# Editing an antibody against a biotin/lipoyl attachment domain

The target is a biotin/lipoyl attachment domain-containing protein from an unclassified Desulfotomaculum, possibly a single domain of it: MGKPVNAPMAGKILEIFVKVGDRVKKNDAIVMMETMKMNVRMFAPEDGIVKTVNVSPMENVKVNTTLITLG

The starting binder is an antibody Fv with a heavy and a light chain: VH: EVKLVESGGGLVKPGGSLKLSCTASGITIRNAEMSWVRQIPEKRLEWVASIISPRYIQYPDSVKGRFTISRDNVRNILYLQMSSLRSEDTALYYCARSYALDYWGQGTLVTVSS VL: DIVMTQAAFSNPVTLGTSASISCRSTKSVLDILGIDSLYWYLQKPGQSPQLLIYQGSNRASGVPDRFSSSGSGTDFTLRISRVEAEDVGVYYCAQDLSPPVTFGGGTKLEIK

Predicted complex (target, then binder):
Amino acid sequence: MGKPVNAPMAGKILEIFVKVGDRVKKNDAIVMMETMKMNVRMFAPEDGIVKTVNVSPMENVKVNTTLITLG
Amino acid sequence: EVKLVESGGGLVKPGGSLKLSCTASGITIRNAEMSWVRQIPEKRLEWVASIISPRYIQYPDSVKGRFTISRDNVRNILYLQMSSLRSEDTALYYCARSYALDYWGQGTLVTVSS
Amino acid sequence: DIVMTQAAFSNPVTLGTSASISCRSTKSVLDILGIDSLYWYLQKPGQSPQLLIYQGSNRASGVPDRFSSSGSGTDFTLRISRVEAEDVGVYYCAQDLSPPVTFGGGTKLEIK
Repeated sequence: MGKPVNAPMAGKILEIFVKVGDRVKKNDAIVMMETMKMNVRMFAPEDGIVKTVNVSPMENVKVNTTLITLG
Repeated sequence: EVKLVESGGGLVKPGGSLKLSCTASGITIRNAEMSWVRQIPEKRLEWVASIISPRYIQYPDSVKGRFTISRDNVRNILYLQMSSLRSEDTALYYCARSYALDYWGQGTLVTVSS
Repeated sequence: DIVMTQAAFSNPVTLGTSASISCRSTKSVLDILGIDSLYWYLQKPGQSPQLLIYQGSNRASGVPDRFSSSGSGTDFTLRISRVEAEDVGVYYCAQDLSPPVTFGGGTKLEIK
């Protein structure tokens, strides 16, 4: 099971910068969200390999929705 | 480990052009937000471009329309195309990863002088 | 644009004592998640800037715990306890809350 990276707020997914299988470094950008009419970048909390991508562009998400999982 | 190496600086007359390169290793620049930051002689640091994806490219007003950031994801190289250069563009140009600017190259010097 | 202001020089310090460097912004750098988008860098003579502190108070990897940052919103202080000769250089603050990313003018740490 991969470690989830969750949305900190409700919002809309604007772009997903990673794909399943990508190796990421801590602080790589993974998702761009729109929340409260602002663009907010979401970052990888640690080094890892993207195991799943759990959201789609233009999807509305709630707080704690899993965006990706890392292994 | 992450290593960033800039090249392509040099002496150019006002109105001229240069293309800077930054060769990256230890990160895949397709997955990173990358920036160019310049340091004006004396002390000033100034952000001049960022790219996260083709849809998310940003410039400050001081260089917008004159500078173009791009990258080659196959060769893992970040570029800065500079045109219509002015004396105020004279600086040491660093390549950096944008989140927190936590990895910096050594810089490449651009001198714009008549 | 958010303007970041630093004094150009710190008070000279004796090795082994503490130094403080101030940074002020013209607008709050606190983001909607409650995190200060405030960063500190050290540029040692002849070197590239290196990250010391990110997101207000977090030390970057490999930075000794004698470096710390305090403050919130518009006023921030970098404190260096037990100053060593290797700490000499110029310290910059920066904000990344809203474009353009902006830096303070730098504060030179001097050893007496």

Residues are numbered sequentially along each chain, rather than by an antibody numbering scheme. Those labelled heavy or light belong to the binder.

The site spans strands and loops of the target. The heavy chain meets a patch around Glu15, Phe17 and Met32, and a polar stretch from Asp22 to Asp28. The light chain covers the target's Pro8, Met9 and Met38. The target's Arg41 forms salt bridges with both heavy Glu33 and light Asp96.

All structures and effects described here are computed, not measured. Each candidate is built on and compared with the baseline, the best design so far.

## Heavy Glu33 to Tyr, light Leu33 to Trp and light Asp96 to Lys

This candidate is predicted to bind much more weakly and is discarded. It has no reliable placement, so any explanation is an inference from the old contacts. Both acidic partners of the target's Arg41 are gone, and lysine could repel it. Tryptophan may also crowd the target's Pro8 and Met9, where leucine rested.

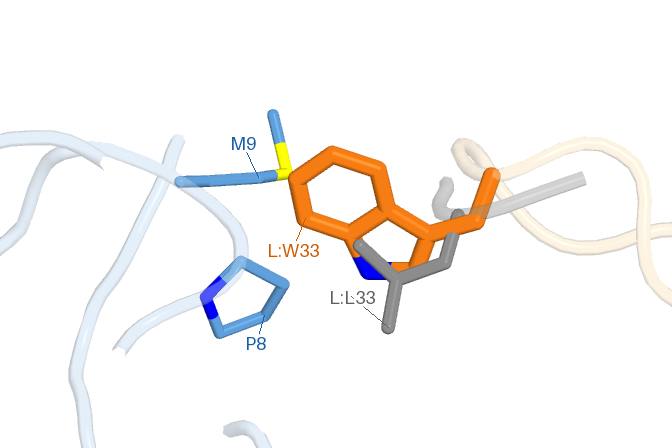
Light Leu33 to Trp, overlaid on the baseline pose near the target's Pro8 and Met9, with the old side chain gray, the new one orange and target residues blue. These views use one predicted model apiece and draw its polar contacts as dashes; some don't hold up in repeat predictions, and the text doesn't count them.

## Heavy Asn31 to Asp, Glu33 to Asp and Arg55 to Gly

The trio is predicted to be strongly deleterious, and its position on the target is uncertain. Heavy Asp31 would bring negative charge near the target's Asp22 and Asp28, while the shorter Asp33 may struggle to reach Arg41. Glycine removes a positive side chain that grazed the target's Leu14 and Glu15. Any of these could contribute, and none is kept.

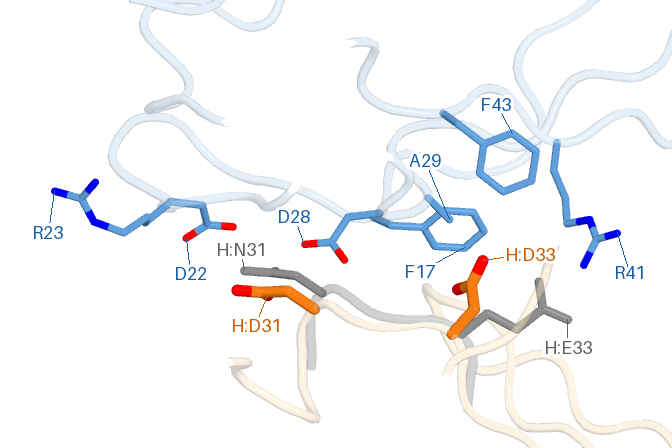
Heavy Asn31 to Asp and Glu33 to Asp, overlaid on the baseline pose, with target residues including Asp22, Asp28 and Arg41.

## Heavy Arg30 to Leu and light Tyr54 to Phe

Weaker binding is predicted, again without a dependable pose, so the baseline stays. Heavy Arg30, in CDR-H1, sits close to the target's like-charged Lys19 but forms a salt bridge with Asp22, which leucine cannot do. Light Tyr54, a framework residue that only brushes the target's Lys26, loses its hydroxyl.

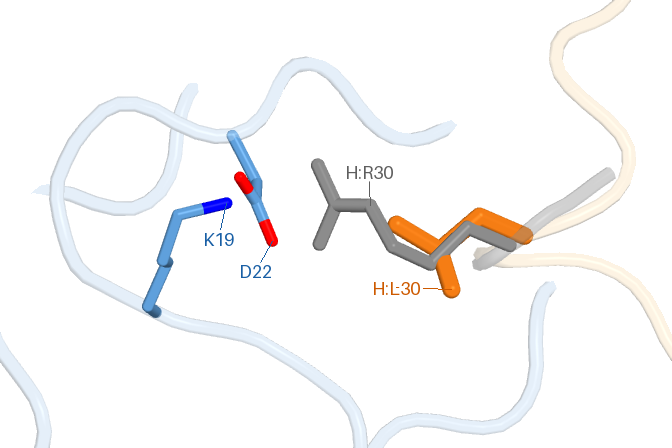
Heavy Arg30 to Leu beside the target's Lys19 and Asp22.

## Heavy Arg30 to Lys and Tyr99 to Leu

This pair is predicted to be neutral and is not adopted. Lysine keeps the salt bridge to the target's Asp22 and is no longer close to Lys19. In CDR-H3, leucine lies against the target's Asn27 and Phe43 as tyrosine did, while light Ile32 gains contact with Val40. Both replacements seem able to do the original jobs.

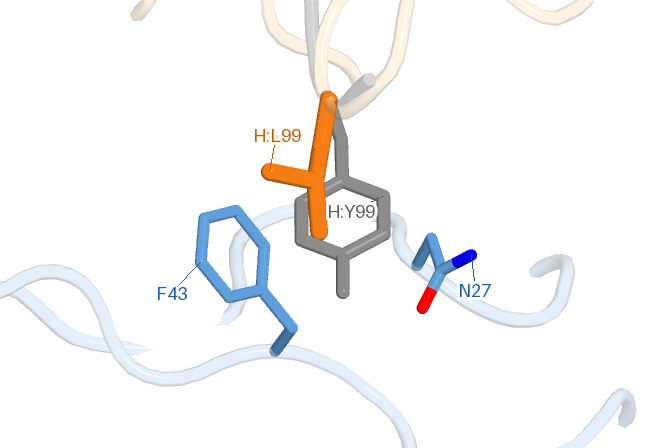
Heavy Tyr99 to Leu with the target's Asn27 and Phe43.

## Heavy Ile52 to Thr

The candidate is predicted to bind more weakly and is set aside. Isoleucine in CDR-H2 nestles against the target's Phe17 and Arg41. Threonine is also branched, but smaller and more polar, so it probably covers these side chains less well. The new pose is too uncertain to confirm this.

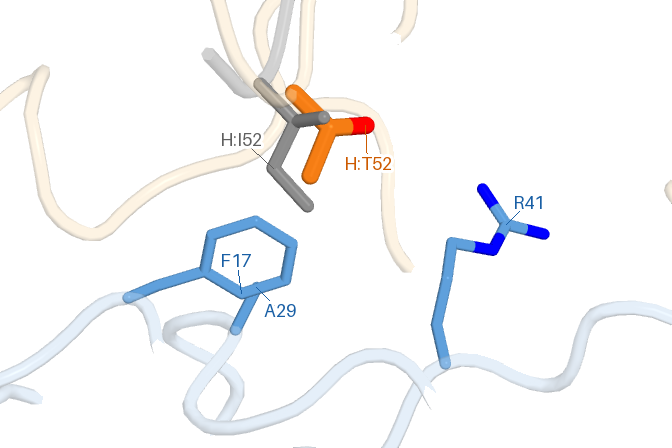
Heavy Ile52 to Thr near the target's Phe17, Ala29 and Arg41.

## Heavy Tyr56 to Phe and light Asn58 to Ile

These edits are predicted to be beneficial, and both enter the baseline. Heavy Phe56, in CDR-H2, retains contact with the target's Glu15, Phe17 and Met32 and adds Leu14. A ring without a hydroxyl plausibly suits this largely hydrophobic patch. Light position 58 makes no consistent target contact either way, though an indirect contribution remains possible.

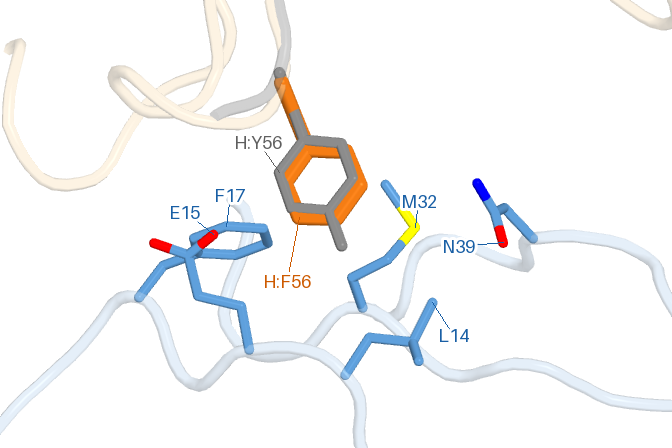
Heavy Tyr56 to Phe among the target's Leu14, Glu15, Phe17, Met32 and Asn39.

## Heavy Tyr99 to Glu and light Ile32 to Leu

Binding is predicted to be far weaker, with no trustworthy pose, and the pair is dropped. Glutamate would put a charge against the target's Phe43, where tyrosine and leucine offer nonpolar surface. In CDR-L1, leucine shifts the branch point of a side chain that fits against the target's Met9, Met36 and Met38. The two effects cannot be separated.

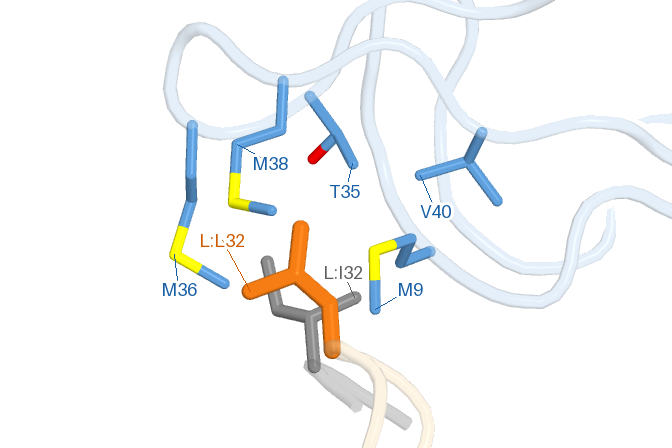
Light Ile32 to Leu beside the target's Met9, Thr35, Met36, Met38 and Val40.

## Heavy Asn31 to His, heavy Ser98 to Gly and light Val101 to Met

This candidate is predicted to bind much more tightly and becomes the baseline. Heavy Asn31 had hydrogen-bonded to the backbone of the target's Arg23. Histidine instead bonds to the Phe17 backbone and to Asp22, and adds packing against Val18 and Asp22. Contact with Val24 and Asp28 persists, as does a backbone-to-backbone bond with Ala29.

A ring that both packs and hydrogen-bonds is a likely source of the gain, although it is not tested alone. The other edited positions have no persistent target contact. Elsewhere, light Ile32 reaches the target's Val40, while heavy Val2 leaves Lys25, heavy Glu33 loses its packing against Arg41, and heavy Arg97 loses its bond to the Lys26 backbone.

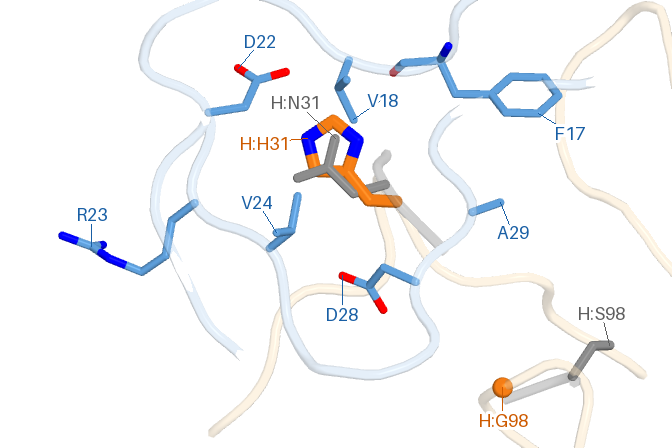
Heavy Asn31 to His and Ser98 to Gly, with target residues including Phe17, Val18, Asp22, Val24, Asp28 and Ala29.

## Heavy Arg55 to Tyr

This single edit is predicted to be strongly deleterious and is not kept. Arginine in CDR-H2 donates a hydrogen bond to the backbone of the target's Leu14, whereas tyrosine simply leans on Glu15. The packing apparently cannot make up for losing that bond and a positive charge near an acidic residue.

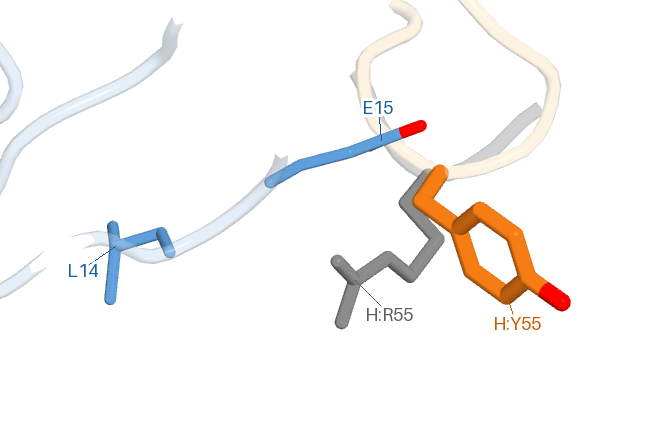
Heavy Arg55 to Tyr beside the target's Leu14 and Glu15.

## Heavy Phe56 to Tyr, light Ile58 to Asp and light Met101 to Ile

Much weaker binding is predicted, leaving the baseline unchanged. With its hydroxyl restored, heavy position 56 loses the target's Leu14. Heavy His31 also loses its bonds to the Phe17 and Ala29 backbones and its packing against Asp28, though light Tyr54 gains a bond to Lys26. The result fits a preference for Phe56, but the light edits, which lack stable target contacts, may also matter.

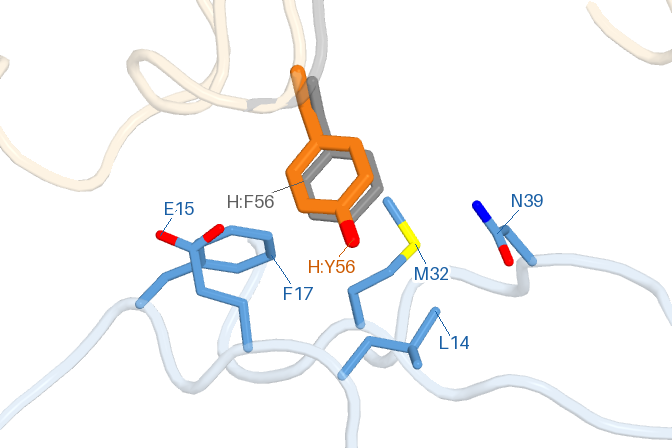
Heavy Phe56 to Tyr with the target's Leu14, Glu15, Phe17, Met32 and Asn39.

## Heavy Thr28 to Ser

The edit is predicted to be beneficial and is carried forward. It removes a methyl group in CDR-H1, but neither residue consistently touches the target, so contacts do not explain the gain.

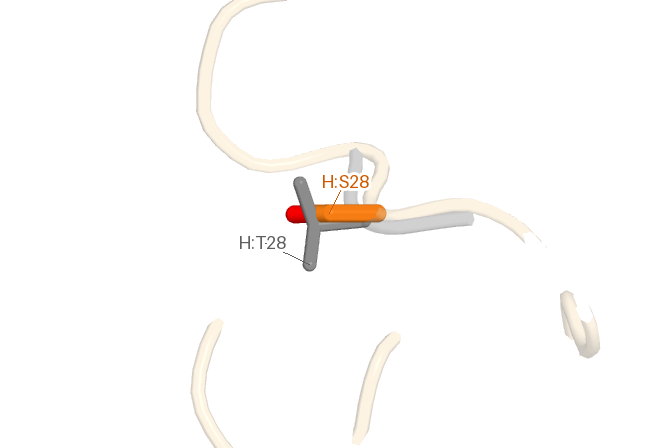
Heavy Thr28 to Ser, with no target residue close enough to draw.

## Light Pro99 to Val

Predicted binding is essentially unchanged, and the baseline stays. Neither side chain engages the target, and CDR-L3 seems to tolerate losing proline's backbone constraint.

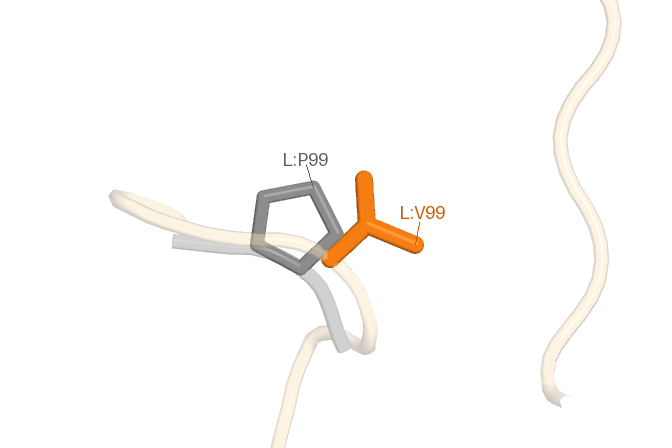
Light Pro99 to Val, with no target residue within drawing range.

## Light Asp36 to Gln

This edit is predicted to be neutral and is left out. It removes a charge from CDR-L1 at a position with no lasting target contact before or after.

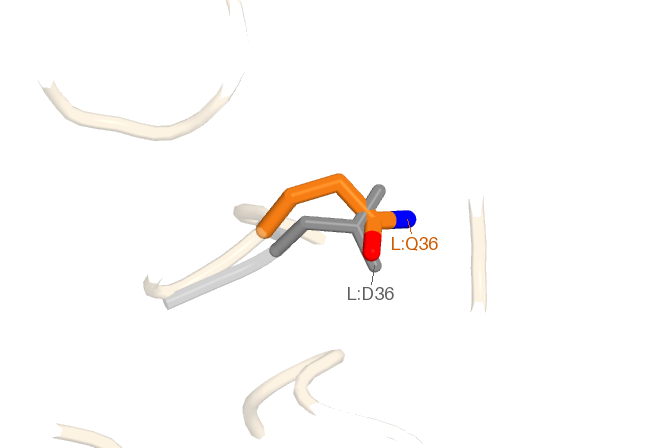
Light Asp36 to Gln, with no target residue near enough to show.

## Heavy Leu101 to Phe, light Leu97 to Val and light Pro99 to Val

The combination is predicted to bind more tightly, and all three edits join the baseline. None of these CDR3 positions holds a contact with the target. However, light Leu33 gains the target's Val40 and light Ile32 loses Met9, suggesting that CDR-L1 settles differently. Light Val99 was neutral alone, so the other edits, or their combination with it, probably account for the gain.

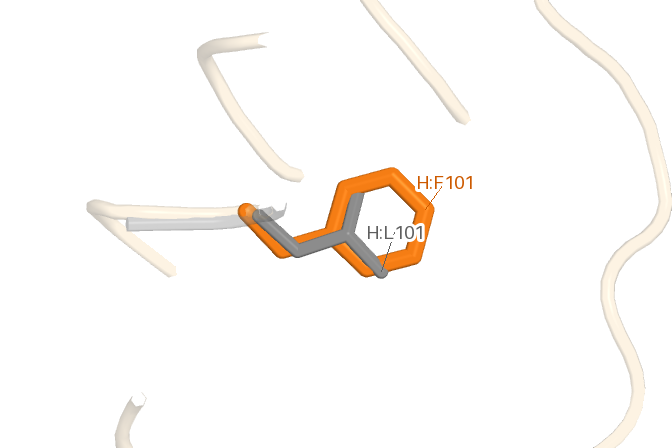
Heavy Leu101 to Phe, with no target residue close enough to appear.

## Heavy Tyr99 to Leu, light Leu33 to Arg and light Asp96 to Glu

This set is predicted to be strongly deleterious and is discarded. Heavy Leu99 still meets the target's Asn27 and Phe43, and light Glu96 keeps the salt bridge to Arg41. Light Arg33, however, loses leucine's contacts with the target's Pro8, Met9 and Val40. A charge facing this hydrophobic patch is the likeliest cause, though it is not isolated.

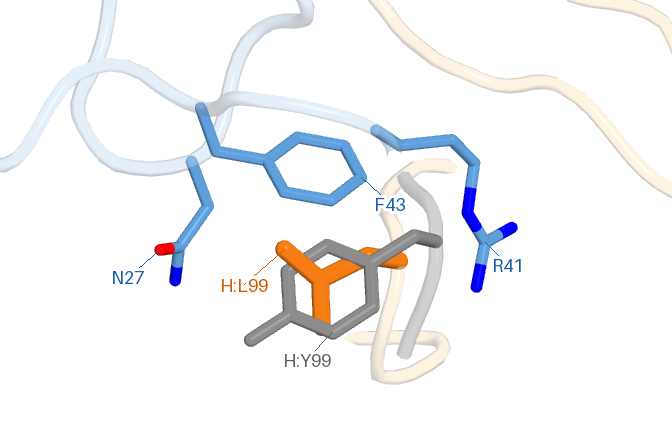
Heavy Tyr99 to Leu near the target's Asn27, Arg41 and Phe43.

## Heavy Tyr99 to Gln and light Tyr54 to Lys

The candidate is predicted to bind far more weakly and is not retained. Glutamine keeps the target's Phe43 but trades Asn27 for Arg41, against which heavy Glu33 also packs again. Light Lys54 only skims the target's Asn27 and no longer reaches Lys26, which could repel it. Either the more polar side chain at heavy 99 or the new charge may be responsible.

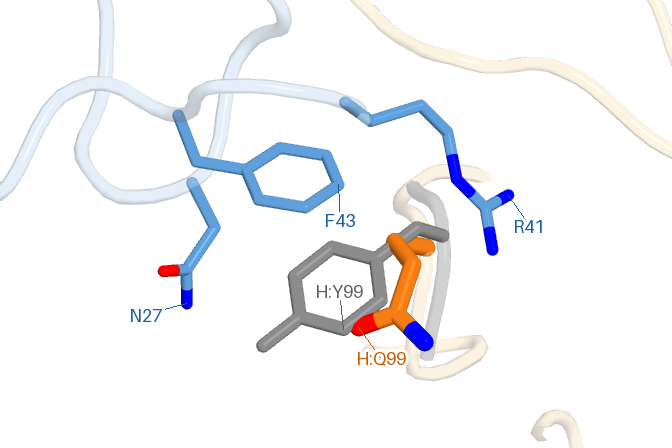
Heavy Tyr99 to Gln near the target's Asn27, Arg41 and Phe43.

## The resulting design

The best design overall is: VH: EVKLVESGGGLVKPGGSLKLSCTASGISIRHAEMSWVRQIPEKRLEWVASIISPRFIQYPDSVKGRFTISRDNVRNILYLQMSSLRSEDTALYYCARGYAFDYWGQGTLVTVSS VL: DIVMTQAAFSNPVTLGTSASISCRSTKSVLDILGIDSLYWYLQKPGQSPQLLIYQGSIRASGVPDRFSSSGSGTDFTLRISRVEAEDVGVYYCAQDVSVPMTFGGGTKLEIK

It carries heavy Ser28, His31, Phe56, Gly98 and Phe101, and light Ile58, Val97, Val99 and Met101. It is predicted to bind much more tightly than the starting antibody, with a confidently modelled interface.

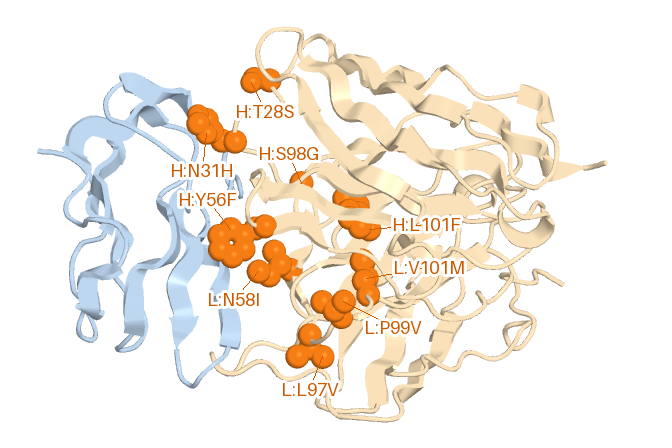
The final complex, with the target pale blue, the binder pale orange and side chains that differ from the start as orange spheres.

## What this target wants from a binder

The predictions favor nonpolar side chains over the target's hydrophobic patches: heavy Ile52 and Phe56 around Phe17, and light Ile32 and Leu33 across the methionine-rich surface around Val40. Heavy position 99 appears to accept tyrosine or leucine against the target's Phe43.

Among polar contacts, they favor heavy His31 at the target's Asp22 and Phe17 backbone, and heavy Arg55 at the Leu14 backbone. Heavy Glu33 and light Asp96 supply acidic partners for the target's Arg41, while heavy Ser53 bonds to Glu15 and heavy Arg97 pairs with Asp28.

The clearest edits to avoid, each predicted to weaken binding alone, are threonine at heavy 52 and tyrosine at heavy 55. Evidence from combined edits also argues against removing the acids around the target's Arg41, placing an acid at heavy 31, charging light 33, or using glutamate or glutamine at heavy 99. Positions without direct contacts still deserve testing, as the predicted gain from heavy Ser28 shows.